# Reshaping an antibody interface on flavodoxin

The target is a flavodoxin from Alphaproteobacteria, possibly a single domain of the protein. The binding site spans parts of two helices, a nearby loop and the C-terminal tail, mixing hydrophobic patches with polar and charged groups. The binder is an antibody Fv. Every structure and outcome here is computed, and none rests on a binding measurement.

Target sequence: MKTLLCIIHSPSNNTSLIEQKVSEKLKSETSNLNIIIKNPFFANTEDILKADGLLIGTTENLASMAGATKDFFDRNYYNVIEKKEGMPVAVWIRAGHDGTGTTIQMKSIIKGLKWRLVQEILICKGPWQNKFVDQCINLSLGFAIGLESNIY

Starting design: VH: QVQLPESGPRLVKPSETLSLTCSVSGELDEFSSFQWTWIRQHPGKGLEWIGNISQGGDTNYSPSLKTRLTISIDTSKNQFYLRLNSATAADTAVYYCARRLYRLSPSIFLTIDSVVWGQGTTVTVSS VL: DIVMTQSPLSLPVTPGEPASISCRSSQSTDKEYRSKLKDWYLQKPGQSPQLLIYLTSNRLSGVPDRFSGSGSGTYFTLKISRVEAEDVGVYYCMQTLQAPKTFGQGTKVEIK

The two are predicted to dock like this:
Amino acid sequence: MKTLLCIIHSPSNNTSLIEQKVSEKLKSETSNLNIIIKNPFFANTEDILKADGLLIGTTENLASMAGATKDFFDRNYYNVIEKKEGMPVAVWIRAGHDGTGTTIQMKSIIKGLKWRLVQEILICKGPWQNKFVDQCINLSLGFAIGLESNIY
Amino acid sequence: QVQLPESGPRLVKPSETLSLTCSVSGELDEFSSFQWTWIRQHPGKGLEWIGNISQGGDTNYSPSLKTRLTISIDTSKNQFYLRLNSATAADTAVYYCARRLYRLSPSIFLTIDSVVWGQGTTVTVSS
Amino acid sequence: DIVMTQSPLSLPVTPGEPASISCRSSQSTDKEYRSKLKDWYLQKPGQSPQLLIYLTSNRLSGVPDRFSGSGSGTYFTLKISRVEAEDVGVYYCMQTLQAPKTFGQGTKVEIK
Repeated sequence: MKTLLCIIHSPSNNTSLIEQKVSEKLKSETSNLNIIIKNPFFANTEDILKADGLLIGTTENLASMAGATKDFFDRNYYNVIEKKEGMPVAVWIRAGHDGTGTTIQMKSIIKGLKWRLVQEILICKGPWQNKFVDQCINLSLGFAIGLESNIY
Repeated sequence: QVQLPESGPRLVKPSETLSLTCSVSGELDEFSSFQWTWIRQHPGKGLEWIGNISQGGDTNYSPSLKTRLTISIDTSKNQFYLRLNSATAADTAVYYCARRLYRLSPSIFLTIDSVVWGQGTTVTVSS
Repeated sequence: DIVMTQSPLSLPVTPGEPASISCRSSQSTDKEYRSKLKDWYLQKPGQSPQLLIYLTSNRLSGVPDRFSGSGSGTYFTLKISRVEAEDVGVYYCMQTLQAPKTFGQGTKVEIK
């Protein structure tokens, strides 16, 4: 049975709605997958080492990734480097503007860890739209199903 | 147009190992996730799934073949392999390889972007 | 193992007419996505199998729109709205819900 680690930063009511609906859908629609969902501040090296796939949900703040998500990487990067090469990763970014700065940073970190970004980063851009919830659900569920089904 | 040629011995003696190789043309899409599949078809019969392997090397085998079966991949050579130990006459079949390209979609969960098939190779197991 | 049962096993058709093939699985699931893990394949005479429909109803890119899939639970259908001469061959449904992944016994479609 594979383990999916979900590192989700949800600082607002709207991003908390994304996390809630993604979590509910992942649990209801998978049957042979160990799903671990954590706030970035509470995820550690052991969580990453046990994971077979990583789902990251974050926000863009000041043209970069949210500090909570950066803290997750800062604390764990050098402890997992060269230990999880090829691990599949999927990412969404909620961005009031364009998400470009956060995307560049995220790709750079993923490349340095030699993880495998399995889809273009989903950028939920601009003023809030209810469709962002469905987009994040579809990305997350597709990734989880792919992991459960031996696609990655 | 891309094809997946299979190669390997077409005649195998009982108790020996059936070994096949499937070669694929390169794929340059950064976000492509491939699943490599072996399927066989016995004379005059329908299709039988043998197993598949992910790009990361994760395998899934038919339970009836699992103890004799190894599927492996070398992504640097764009090749994947089938080994079936202790061959018997019951393993006589046409063997097909296939590559499925999967893609995540924010509008539709998980889509199949393409499937590329080999032309099939007939393997006979007899004395 | 999940058994996939196709009907009919032989389907003579006249070009231009509709055709329909059904498939029943021996098991189902209450998971919405997993319940849709059904594919349809065509094996034309002398050729490799080709995927037509995945996830019950999604046409693979390049498959003509005269092919459609539908179904729920244990009952699935492939329809050809207007059969053409190039559509002859053996059609297989396949479940991908669990290992071993299994095919139906096939439906031979031929021009009458």

Antibody residues carry H: for the heavy chain or L: for the light chain, while target residues have no prefix. Numbering is sequential along each chain, not by an antibody scheme. Each variant is built on the running best, initially the starting design, and compared with it.

## The heavy-chain loops

H:S105T, in CDR-H3, is predicted to be neutral. The serine only grazes N138, and the threonine only grazes Q119. Neither engages the target much, which may be why an extra methyl group matters little. The serine stays.

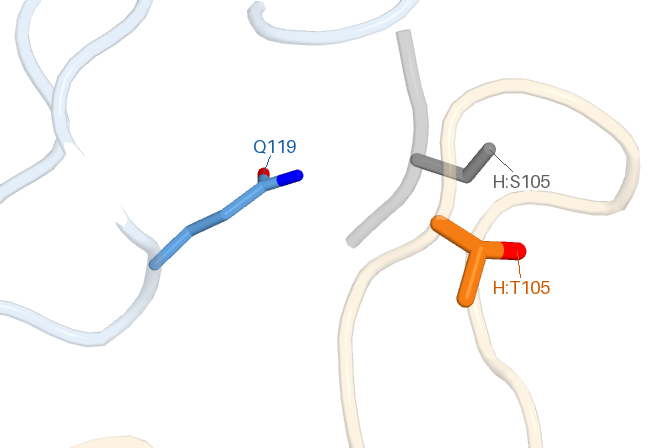
H:S105T beside Q119, with the old side chain in gray, the new one in orange and target residues in blue. Throughout, dashed lines are the polar contacts of just the one model drawn; a bond that most other predictions lack is treated as absent in the text.

H:N52T, in CDR-H2, leaves predicted binding about the same. Neither side chain keeps in touch with the target. Nearby, H:S54 loses its hydrogen bond to the Y152 backbone at no evident cost. The asparagine is retained.

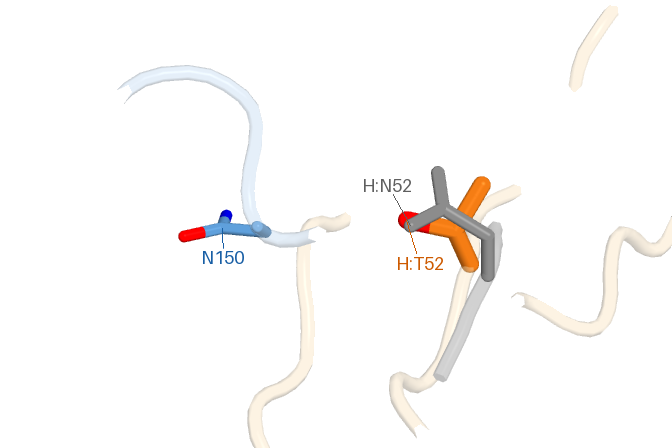
H:N52T, shown with target residue N150.

The CDR-H3 mutation H:P106I is also predicted to be neutral. The backbone hydrogen bond to N138 survives, and isoleucine adds packing against L122 and Q135. However, H:L110 loses contact with I151, so gain and loss may cancel. The running best is unchanged.

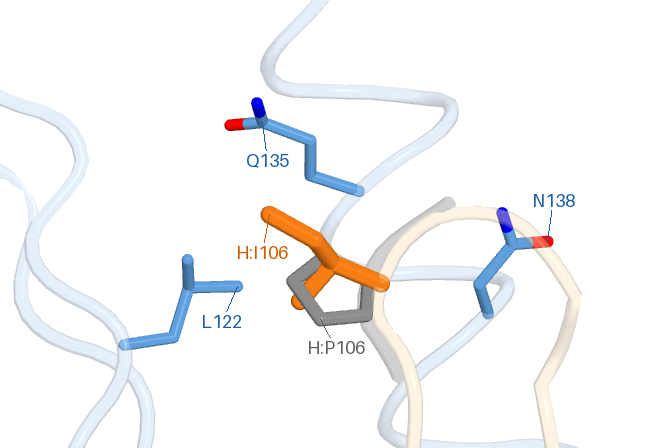
H:P106I with L122, Q135 and N138.

Combining H:F31L in CDR-H1 with H:Y102I in CDR-H3 gives weaker predicted binding. H:F31 lies along the target loop from L117 to E120, and the smaller leucine no longer reaches V118. At H:102, isoleucine touches I151 as tyrosine did. Broad aromatic rings may cover these surfaces better, but the cost cannot be assigned to either mutation. Both are dropped.

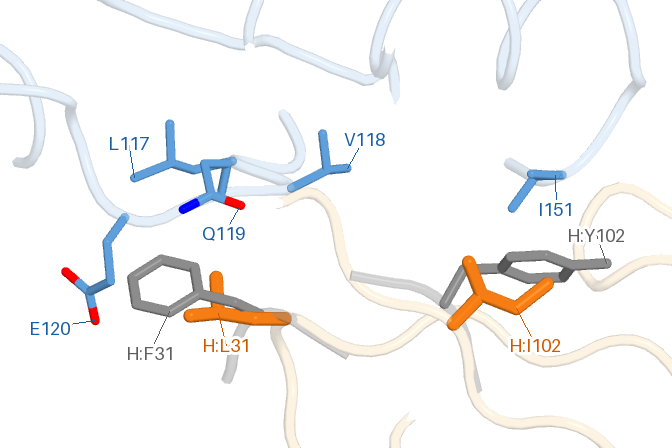
H:F31L and H:Y102I with the L117–E120 loop and I151.

## CDR-H2 and the loops across the site

The pair H:D58I and L:Y33F is predicted to be deleterious. In CDR-H2, H:D58 forms a salt bridge with K2, which isoleucine trades for packing against N150. In CDR-L1, phenylalanine preserves the tyrosine's backbone hydrogen bond to E29 and its contact with I145. The lost charge pair is a plausible cause, although no variant isolates it. Neither mutation is kept.

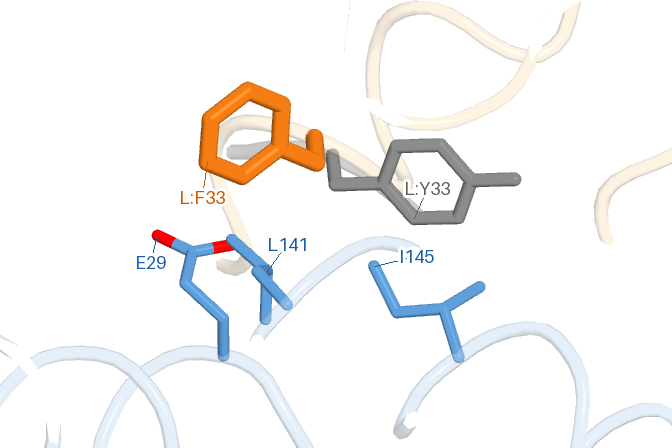
L:Y33F with E29, L141 and I145.

With H:S54Y and H:L104Y together, predicted binding is much weaker. Tyrosine at H:54 still touches I151 but lacks the serine's hydrogen bond to the Y152 backbone. In CDR-H3, H:L104 nestles against Q119, G142 and F143, whereas tyrosine retains only G142. H:S33 and H:L110 also lose their contacts with the tail. One or both rings may be too bulky to let the loops settle, and the pair is discarded.

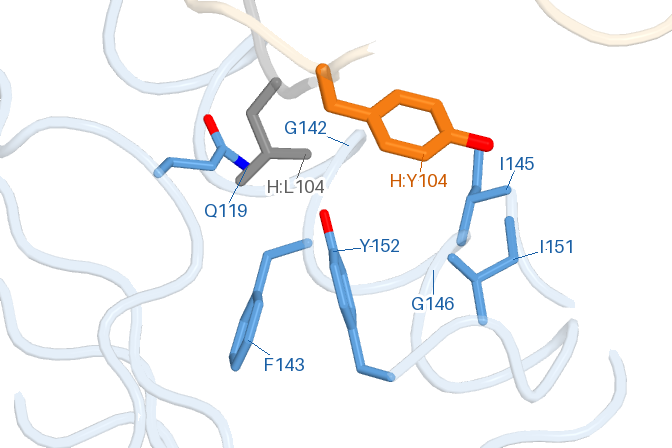
H:L104Y with surrounding target residues, including Q119, G142 and F143.

## CDR-H3 and CDR-L1 along the helices

Making H:I108L and L:K31N together is predicted to be beneficial. The isoleucine has no lasting target contact, and leucine merely brushes N138. At L:31, asparagine keeps the lysine's hydrogen bond to the S28 backbone and its packing against E29, but not its contact with S31. L:R34 gains packing and a backbone hydrogen bond with E29, while H:F109 shifts from L141 toward G142. The benefit may come from these adjustments, though neither mutation can be credited alone. Both enter the running best.

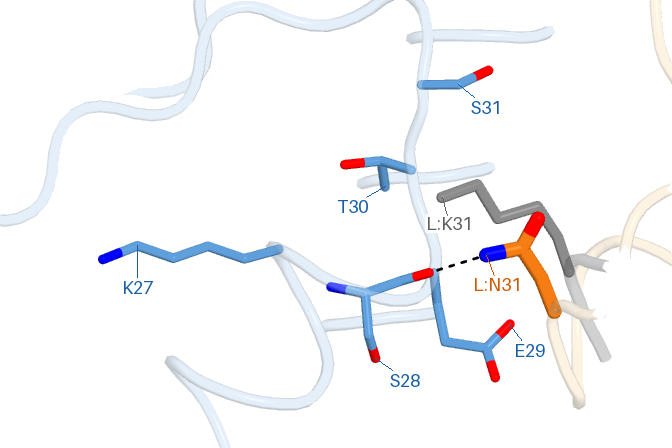
L:K31N beside the target stretch from K27 to S31.

H:F109T weakens predicted binding. The phenylalanine now lies across N138, G142 and I145 on the C-terminal helix. Threonine touches N138 and L141 instead, and L:R34 loses its backbone hydrogen bond to E29 and its contact with I145. A short, polar, β-branched residue may suit this part of the loop poorly. The mutation is not kept.

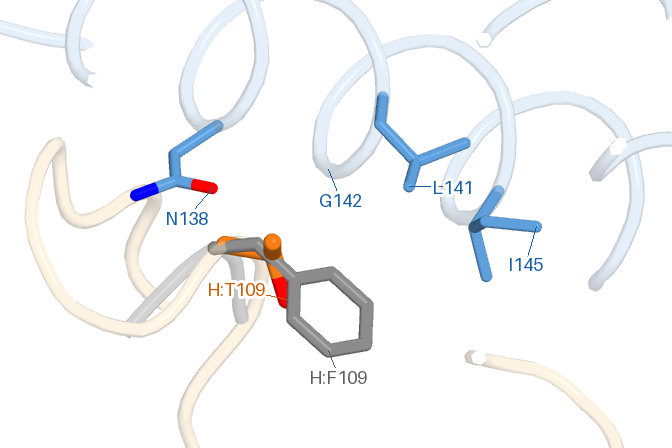
H:F109T with N138, L141, G142 and I145.

Predicted binding hardly changes with H:L104I. Both isomers fit against Q119, L139, G142 and F143. Isoleucine brings a backbone hydrogen bond to Q119, while H:S33 loses a hydrogen bond to R116. The patch appears to accept either aliphatic shape, and leucine remains.

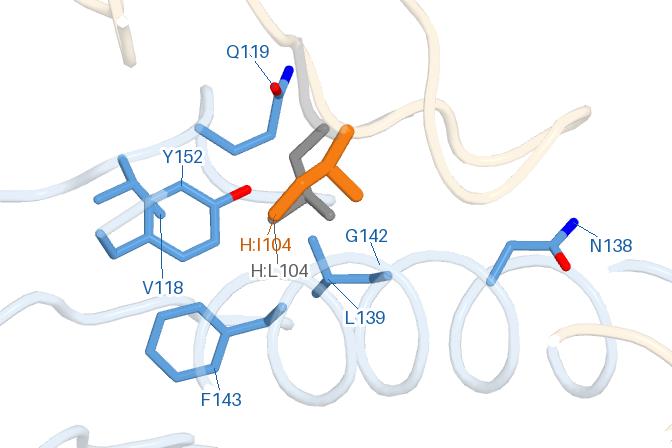
H:L104I with nearby residues, including Q119, L139, G142 and F143.

The charge reversal L:E32K is predicted to be deleterious. The glutamate forms a salt bridge with K25 but also sits near the negatively charged E29. Lysine keeps the backbone hydrogen bond to E29 and removes that repulsion, yet it gives up the salt bridge. In this arrangement, pairing with K25 seems to matter more than avoiding E29. The glutamate stays.

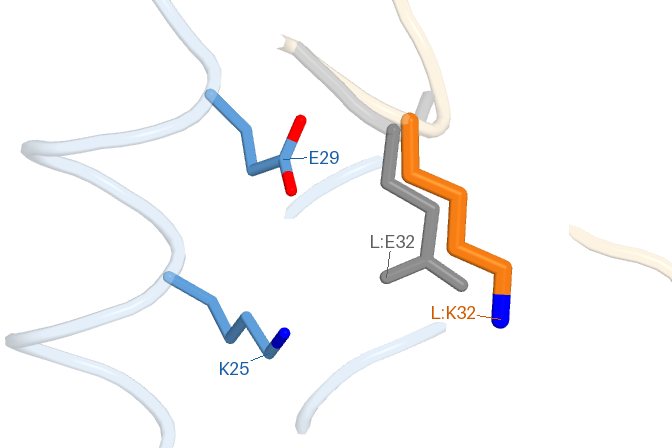
L:E32K with K25 and E29.

H:F109G makes predicted binding stronger. Glycine gives up the ring's packing and only skims N138, while H:L110 and L:Y33 both gain contact with I145. Some contacts with the tail are lost, including that of H:L110 with I151. Since threonine was deleterious here, simply shrinking the side chain is not enough. Glycine's backbone freedom, or its complete lack of a side chain, may let its neighbors reach the helix more comfortably. This variant becomes the running best.

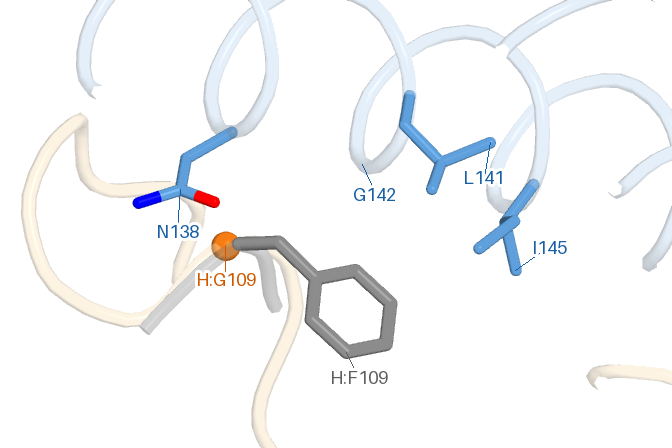
H:F109G with N138, L141, G142 and I145.

On this new background, H:L104I is predicted to be neutral. It covers the same patch as leucine and again gains the backbone hydrogen bond to Q119 while H:S33 loses R116. H:S54 and H:D58 recover hydrogen bonds to the tail, with no net advantage. Leucine is retained.

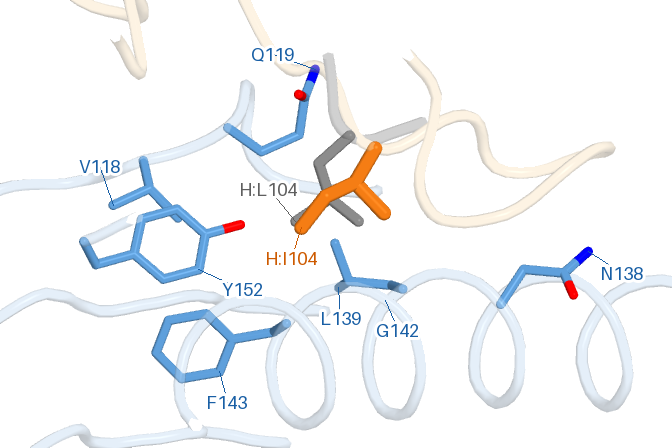
H:L104I in the H:G109 background, with Q119, L139, G142 and F143 among the residues drawn.

## The light-chain loops and the H:104 patch

L:Y33P is predicted to be beneficial. The tyrosine rests against E29 and I145 and makes a backbone hydrogen bond to E29, whereas proline makes no persistent target contact. L:N31 lets go of S28 and E29, and L:E32 no longer sits near the like charge of E29. New hydrogen bonds join H:N52 to N150 and the H:L104 backbone to Q119, and L:L37 meets E148. Proline restricts the backbone, so the gain may come from a reshaped CDR-L1 that lets the antibody sit differently. The mutation joins the running best.

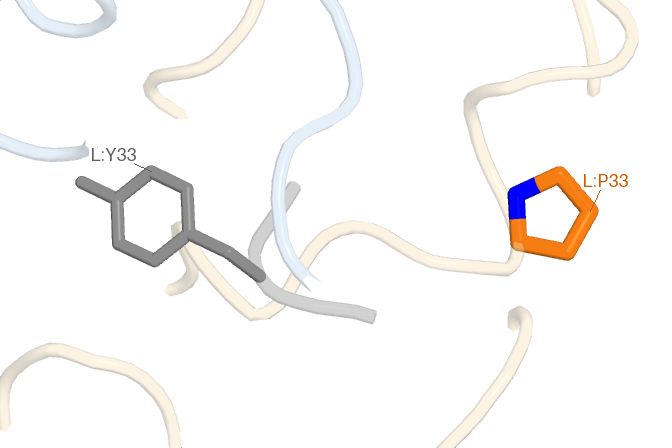
L:Y33P, with the old binder laid onto the new pose and no target residue close enough to be drawn.

In CDR-L3, L:K101H leads to weaker predicted binding. The lysine makes only glancing contact with S149, and the shorter histidine does not hold even that. H:N52 also loses its hydrogen bond to N150. The effect may be indirect, as these small changes do not clearly explain it. The lysine stays.

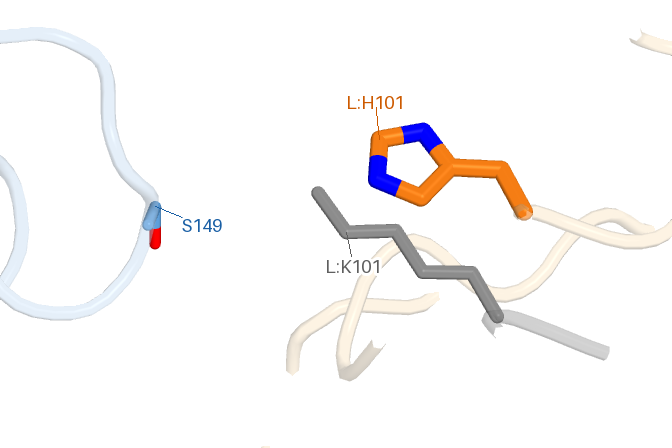
L:K101H with S149.

Tried alongside L:P33, H:L104I makes no appreciable difference to predicted binding. Both residues now form the backbone hydrogen bond to Q119 and cover the same patch. H:S54 and H:L110 gain contacts with the tail, while H:S33 loses R116 and L:L37 loses S149. The exchange appears even, and the running best stands.

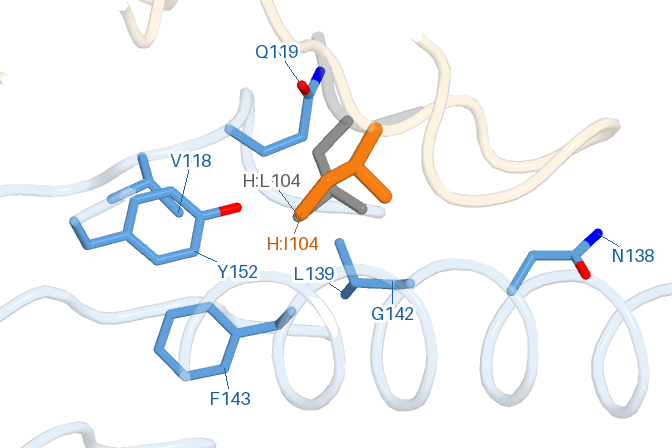
H:L104I in the L:P33 background, with Q119, L139, G142 and F143 among the residues drawn.

The CDR-L2 mutation L:L55V is predicted to be deleterious. Leucine lightly brushes I145, and valine falls short of it. L:R34 gains a salt bridge with E148, but L:L37 loses E148 and S149, and L:L97 loses S31. The leucine may help position the surrounding light-chain surface, and it is kept.

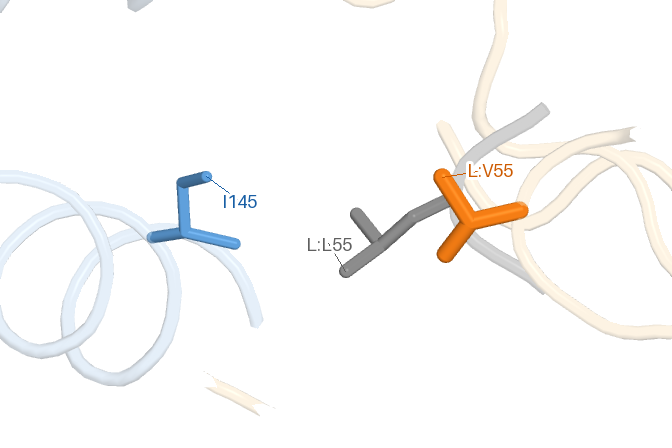
L:L55V with I145.

## What the target asks of a binder

The best design overall carries H:I108L, H:F109G, L:K31N and L:Y33P. Its predicted binding is much stronger than that of the starting design, and its interface is modelled with confidence.

Final design: VH: QVQLPESGPRLVKPSETLSLTCSVSGELDEFSSFQWTWIRQHPGKGLEWIGNISQGGDTNYSPSLKTRLTISIDTSKNQFYLRLNSATAADTAVYYCARRLYRLSPSLGLTIDSVVWGQGTTVTVSS VL: DIVMTQSPLSLPVTPGEPASISCRSSQSTDNEPRSKLKDWYLQKPGQSPQLLIYLTSNRLSGVPDRFSGSGSGTYFTLKISRVEAEDVGVYYCMQTLQAPKTFGQGTKVEIK

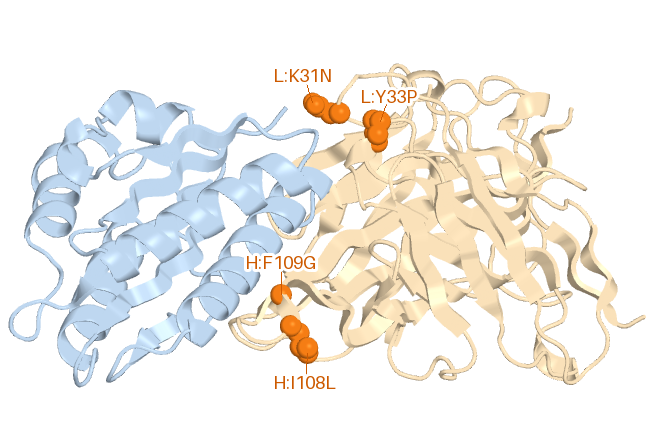
The final complex, with the target in pale blue, the binder in pale orange and side chains that differ from the start as orange spheres.

The predictions favor a hydrophobic center supplied by the heavy chain. H:104 takes leucine or isoleucine against Q119, L139, G142 and F143, and H:L110 covers G142 and I145. Aromatic residues at H:31 and H:102 cover the L117–E120 loop and I151, and are best kept, although they were only tested together.

Polar groups surround this center. H:D58 pairs with K2 and, with H:Q35 and H:N52, hydrogen bonds to N150. H:S32 and H:S33 engage R116, and the backbone at H:106 and H:107 holds N138. On the light chain, L:N31 and L:S35 hydrogen bond to S31, while L:L37 and L:L97 lie against E148.

The predictions also favor glycine at H:109 and proline at L:33, probably for loop shape rather than direct contact. They argue against threonine at H:109, lysine at L:32, histidine at L:101 and valine at L:55. Paired tyrosines at H:54 and H:104 fare especially poorly, and removing the acid at H:58 looks risky, though it too was tested only in a pair.